How does a binder grip a strand that has almost no side chains? This site, on a DUF469 domain-containing protein from Pseudomonadaceae, centers on a run of glycines. Beside it lie a helix that mixes acidic and hydrophobic residues, and loops offering aromatic rings and backbone hydrogen bonds.

Target sequence: MKFLTPEQMEKPRKRRLRKKLRLGEFQEFGFSFELTYDRNALSHDDALDHLIDFVEAQGWVFGGGGSPEQAEISGYLCLARVGSLDEADRESARLWLEAQPWCKTFEVGPLSDCWHNFFE

Starting binder, a 73-residue, three-helix minibinder: MNIEENLKDSIFYFKRNIEAVGGASDILLLKLERAFYHFLVKFLKKNYPELSNEEVEELADIYAKEIIEKALQ

Modelled complex:
Amino acid sequence: MKFLTPEQMEKPRKRRLRKKLRLGEFQEFGFSFELTYDRNALSHDDALDHLIDFVEAQGWVFGGGGSPEQAEISGYLCLARVGSLDEADRESARLWLEAQPWCKTFEVGPLSDCWHNFFE
Amino acid sequence: MNIEENLKDSIFYFKRNIEAVGGASDILLLKLERAFYHFLVKFLKKNYPELSNEEVEELADIYAKEIIEKALQ
Repeated sequence: MKFLTPEQMEKPRKRRLRKKLRLGEFQEFGFSFELTYDRNALSHDDALDHLIDFVEAQGWVFGGGGSPEQAEISGYLCLARVGSLDEADRESARLWLEAQPWCKTFEVGPLSDCWHNFFE
Repeated sequence: MNIEENLKDSIFYFKRNIEAVGGASDILLLKLERAFYHFLVKFLKKNYPELSNEEVEELADIYAKEIIEKALQ
């Protein structure tokens, strides 16, 4: 799939083409996150397992990685099927991260287009 | 630190996602590829600030596809 620039995304198109290109009402949103964990509390793999369990319970997918040396995990979250995450989902992720005793710091990024979110 | 070490985590996560949903549908694979693409763009910009936007975009696309290919082996 070819990724569109913000300028190209704004060009008028018929509904069928908007759906195919995932534009307008067919845009799908997700968000990024970053966290650091307390390596004295759990291993890198344990932190990852907890995160993945949460993500799967929401019906989301997670594309990310980490640095065991820096005790860091980061990635991008989006819906596991057609559709979007929204501000309530960002709040759910924030509250979940805030509740984890092993999580030292975290940041939940703003909603962004899953398909066409390129820099200008 | 290096991109190879981060790819190992990414491949592991990909396999776990596929197993959790009981297989791979077309939309699931595309969504996972896009999620890794977004992660890789941020990773490359943070760790290789000298790369142009075009270079970051190209490398992120290559590595996101590589993650999927290796995870499906």

All structures and outcomes here come from a prediction model, and real binding may differ. Each mutant is compared with the parent, the best design so far.

Q: Binder I27, in helix 2, touches target V82, while binder V56, in helix 3, touches target F119. What do I27V and V56W do together?

A: They are predicted to be neutral, so the parent stays. The valine meets target R81 instead, and the tryptophan finds no lasting partner despite its size.

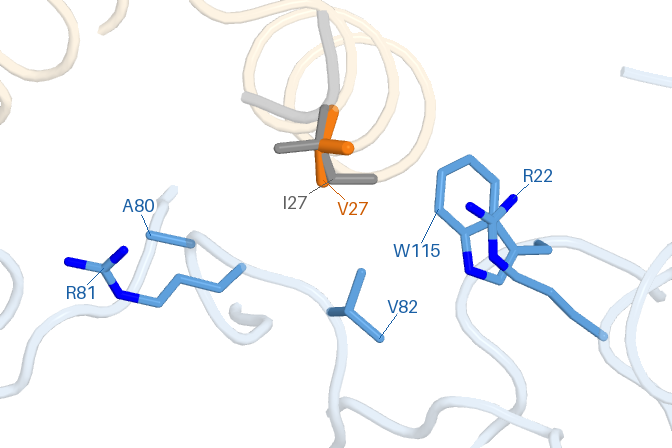
I27V near target R81 and V82, with the old side chain gray, the new one orange and target residues blue. Each close-up shows one of several predicted models, with close polar atoms joined by dashes; the description keeps to bonds found in a majority of the models.

Q: In helix 2, binder H38 rests against target Y76 and C114 and hydrogen-bonds to the backbone of D113 and C114. How does H38Q fare?

A: It scores above the parent and replaces it. Glutamine keeps those contacts and adds a hydrogen bond to target N117, as does binder Y37. A flexible amide may suit this loop better than a rigid ring.

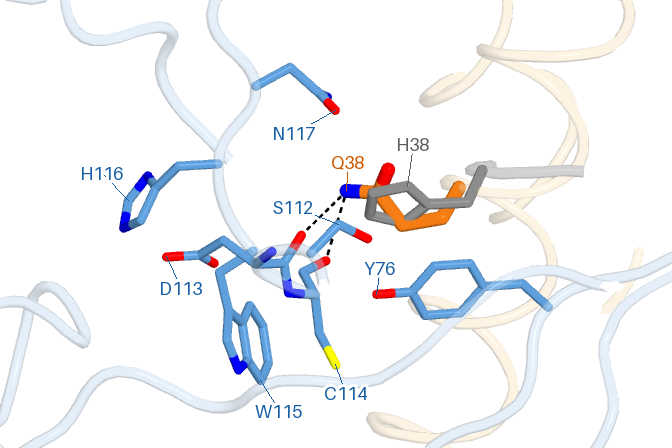
H38Q beside target Y76, D113, C114 and N117.

Q: In helix 1, binder N6 grazes target G64 to G66, and binder N17 grazes target E56. What follows from N6Q with N17M?

A: The calculation has no preference, and neither is kept. The glutamine reaches target G65 and bonds to the G66 backbone, while the methionine only skims I52, E56, W60 and V61.

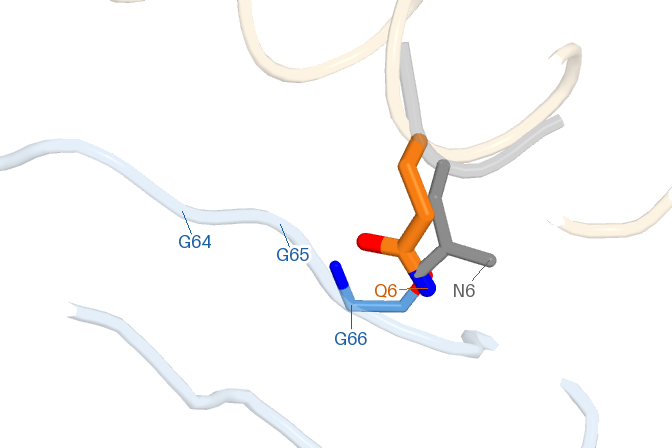
N6Q beside target G64, G65 and G66.

Q: Along helix 2, binder L28 brushes target V61 and A80, binder A35 meets target Y76, and binder F36 covers target G63. What about L28M, A35W and F36S?

A: This mutant is a far poorer predicted binder and is dropped. The methionine contacts target V61, the tryptophan meets G63, Y76, F118 and F119, the serine loses touch, and the binder shifts. Crowding at position 35 or loss of the ring at 36 could be responsible, but the effects are not separated.

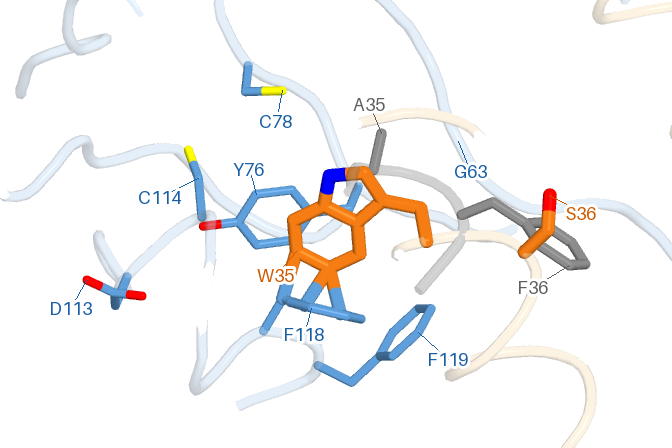
A35W and F36S with target G63, Y76, F118 and F119.

Q: What does N6Q do alone, where the binder's asparagine skims the target's glycines?

A: It scores level with the parent and is set aside. This time the glutamine holds no consistent contact, suggesting that its earlier backbone bond is not dependable.

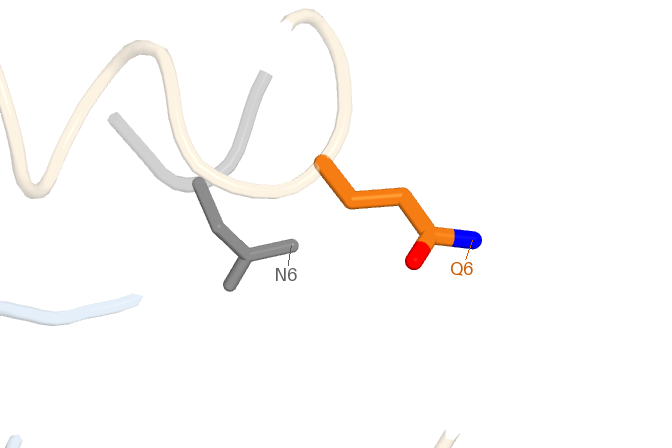
N6Q, with the old binder overlaid on the new pose and no target residue near enough to draw.

Q: Binder A35 sets a single methyl group against target Y76. How does A35M compare?

A: It is strongly disfavored by the calculation, and alanine stays. Methionine touches target V61, G63, Y76, C78 and F118, but the binder moves, and its I27 and K31 lose contacts with the target's R81 to G83 loop. Both mutants with a large residue here shift, so close approach probably requires a small one.

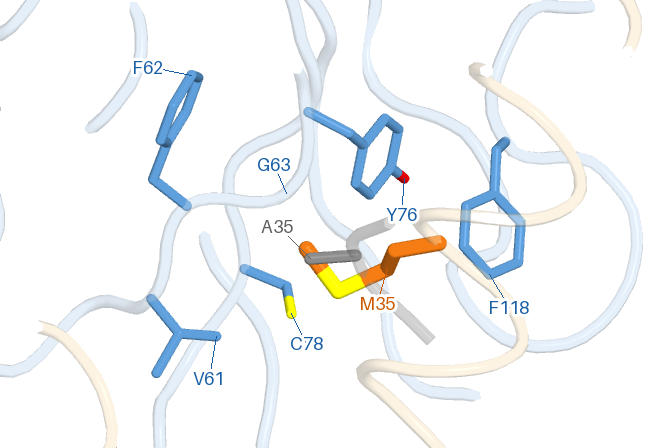
A35M among target V61, G63, Y76, C78 and F118.

Q: Binder N17 makes only glancing contact with target E56. What happens with N17M by itself?

A: The substitution is predicted to be beneficial and joins the parent. Methionine now nestles among target I52, V55, E56, V61 and F62, plausibly burying a largely hydrophobic patch between helix and strand. It sits more loosely in the earlier pairing with N6Q, for reasons the contacts leave unclear.

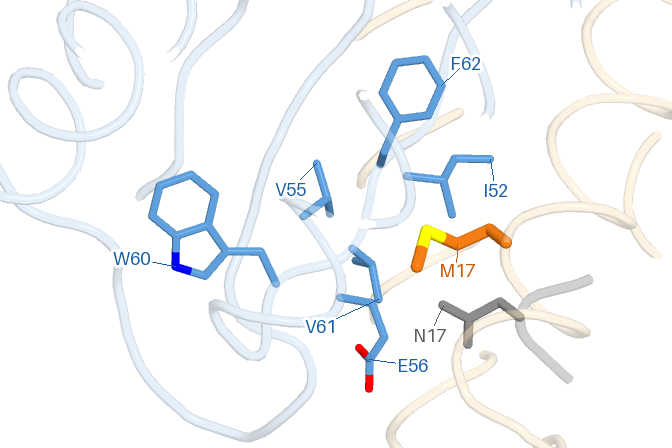
N17M among target I52, V55, E56, V61 and F62.

Q: Binder L28 lightly touches target V61 and A80. In helix 3, binder E57 contacts target F3 and F119 and hydrogen-bonds to N117. What comes of L28T plus E57S?

A: The pair is favored by the calculation, and both carry forward. Threonine bonds to the backbone of target A80, while serine retains F3 and N117. The new hydrogen bond may help, as may removing a charge beside aromatic rings, but neither can be credited alone.

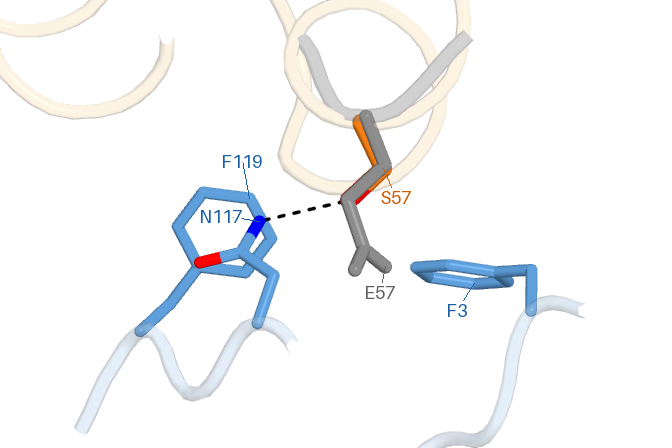
E57S near target F3, N117 and F119.

Q: Binder S10, in helix 1, hydrogen-bonds to the backbone of target G64. What is the effect of S10N?

A: The mutant scores below the parent, so serine remains. The bond survives and binder R16 gains a salt bridge to target D45, but binder M1 and Y13 lose target S67 and I73, respectively. Asparagine may be too bulky so close to the strand.

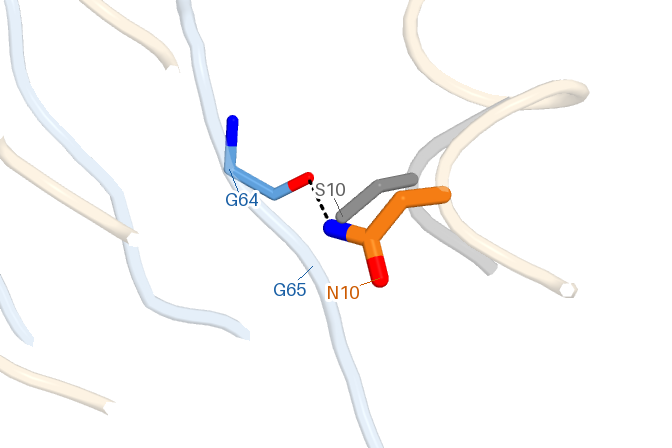
S10N beside target G64 and G65.

Q: Binder A20, in helix 1, touches target E56, binder F36 covers target G63 and G64, and binder N53, in helix 3, grazes target F3, N117 and F119. How do A20Y, F36L and N53I fare?

A: By the model, this mutant is less likely to bind, and it is discarded. Tyrosine reaches target I52 and bonds to E56, and isoleucine meets F3 and F119. Leucine, however, covers only G63, and binder S10 loses its bond to target G64. A flat ring may suit the glycines best, though F36 is never changed alone.

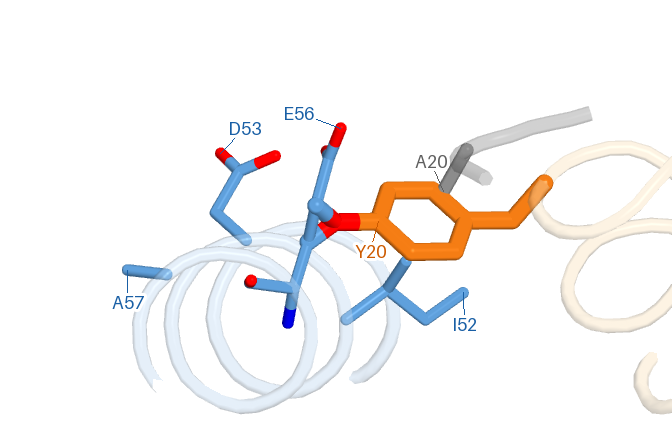
A20Y near target I52 and E56.

Q: Binder Q38 lies against target Y76 and C114 and bonds to the backbone of D113, C114 and H116. In helix 3, binder E54 has no regular partner and binder K65 brushes target M1. What do Q38A, E54S and K65S do?

A: They score far below the parent, which stands. Alanine keeps only target Y76, and neither serine engages the target. The lost backbone bonds are the likeliest cause, although the serines could also destabilize their helix.

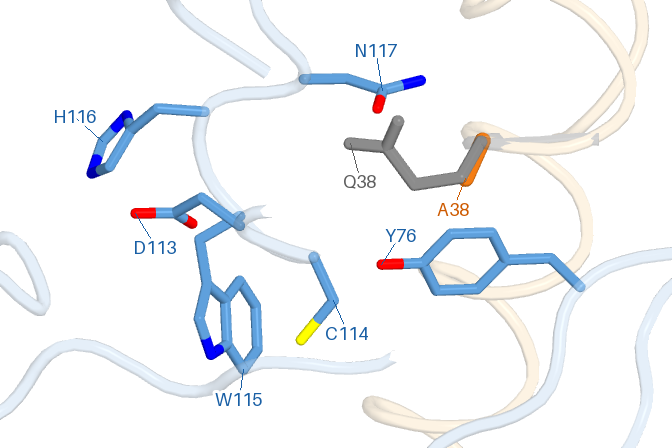
Q38A with target Y76, D113, C114 and H116.

Q: Binder R16, in helix 1, forms a salt bridge with target D49. What about R16K?

A: The prediction is essentially unchanged, and the parent keeps arginine. Lysine preserves the bridge and lays its chain along target L48 and I52, so either positive residue seems to serve.

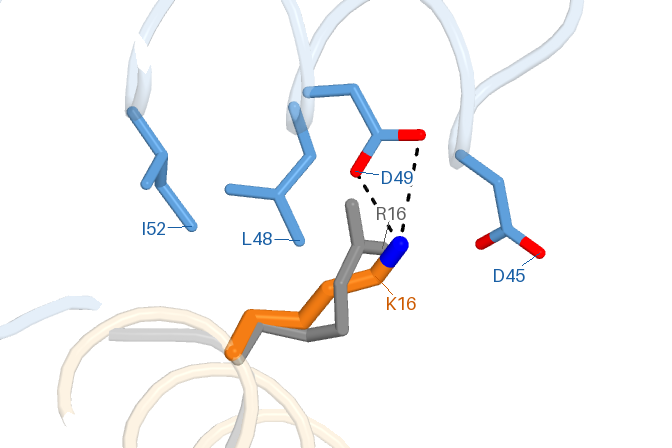
R16K near target L48, D49 and I52.

Q: Binder N53 sits at the fringe of target F3, N117 and F119. How does N53L compare?

A: It is predicted to be neutral and is not adopted. Leucine contacts both phenylalanines, but binder Y37 and S57 let go of target N117, perhaps cancelling any gain.

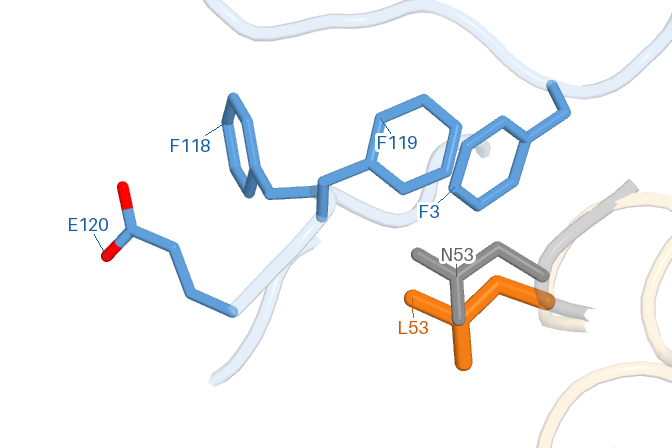
N53L near target F3 and F119.

Q: In helix 1, binder N6 grazes target G65, binder F14 has no lasting contact, and binder R16 pairs with target D49. What happens when N6Q, F14A and R16K are combined?

A: The result is a better predicted binder and becomes the parent. Lysine keeps the salt bridge, glutamine skims the glycines, and alanine makes no regular contact. Binder D9 and Q38 gain hydrogen bonds to the target's G66 backbone and N117, respectively. The neutral single mutants N6Q and R16K hint at F14A or a joint effect, but the contacts do not settle it.

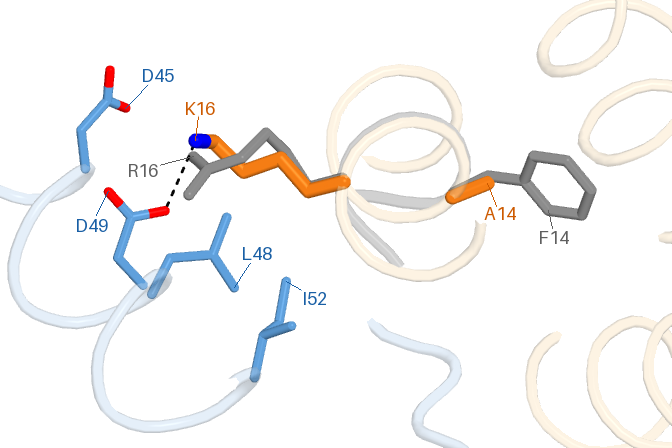
R16K and F14A with target D45, L48, D49 and I52.

Q: In this parent, binder E54 leans on target F3. What does E54V do?

A: It scores about the same, so glutamate stays. Valine touches the same ring, suggesting that this contact needs no charge.

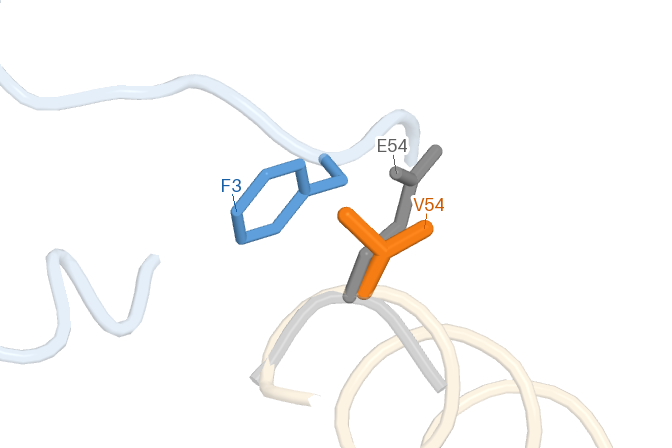
E54V beside target F3.

Q: Binder D9, in helix 1, hydrogen-bonds to the backbone of target G66. How does D9Y fare?

A: The calculation neither favors nor disfavors it, and the parent is retained. Tyrosine trades the bond for contact with target P68, while binder Y13 gains a bond to the target's G65 backbone. The exchange appears roughly even.

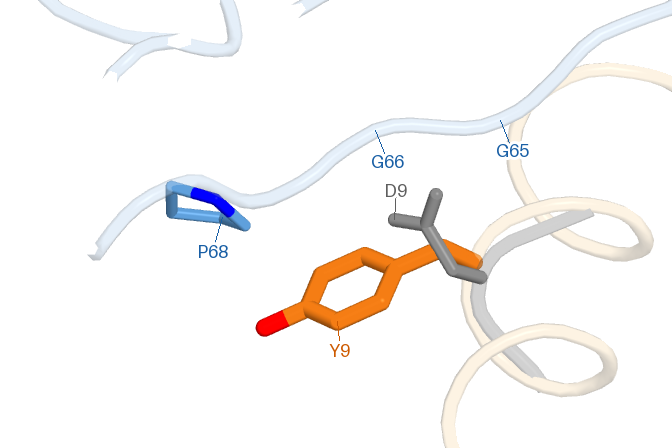
D9Y near target G65, G66 and P68.

The best design overall carries N6Q, F14A, R16K, N17M, L28T, H38Q and E57S. It scores far above the start, and its interface is confidently predicted.

Final sequence: MNIEEQLKDSIFYAKKMIEAVGGASDITLLKLERAFYQFLVKFLKKNYPELSNEEVSELADIYAKEIIEKALQ

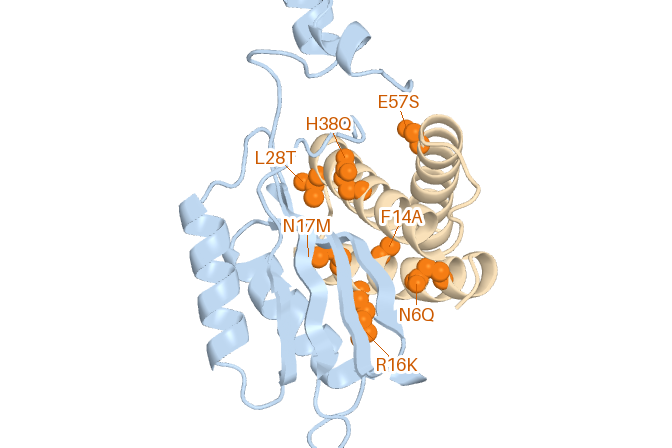
The final complex, with the target pale blue, the binder pale orange and side chains that differ from the start as orange spheres.

For this target, the predictions favor a binder that lies close to the sheet. Binder Y13, F36 and F39 spread aromatic rings over the glycine strand, with small residues at positions 10 and 35. Methionine at binder position 17 fills the neighboring hydrophobic patch, and either lysine or arginine at 16 pairs with target D49.

Around that center, the favored side chains are largely polar. Glutamine at binder position 38 bonds to the backbone of the loop around target C114, while binder T28 and K31 engage the backbone around target A80. Binder K31 and K42, never varied here, also form salt bridges with target E28 and E34.

The predictions argue against bulk at binder position 35 and asparagine at 10 and, less directly, against losing the ring at 36 or the amide at 38. Extra hydrophobic surface at binder positions 53, 54 and 56 shows no predicted benefit.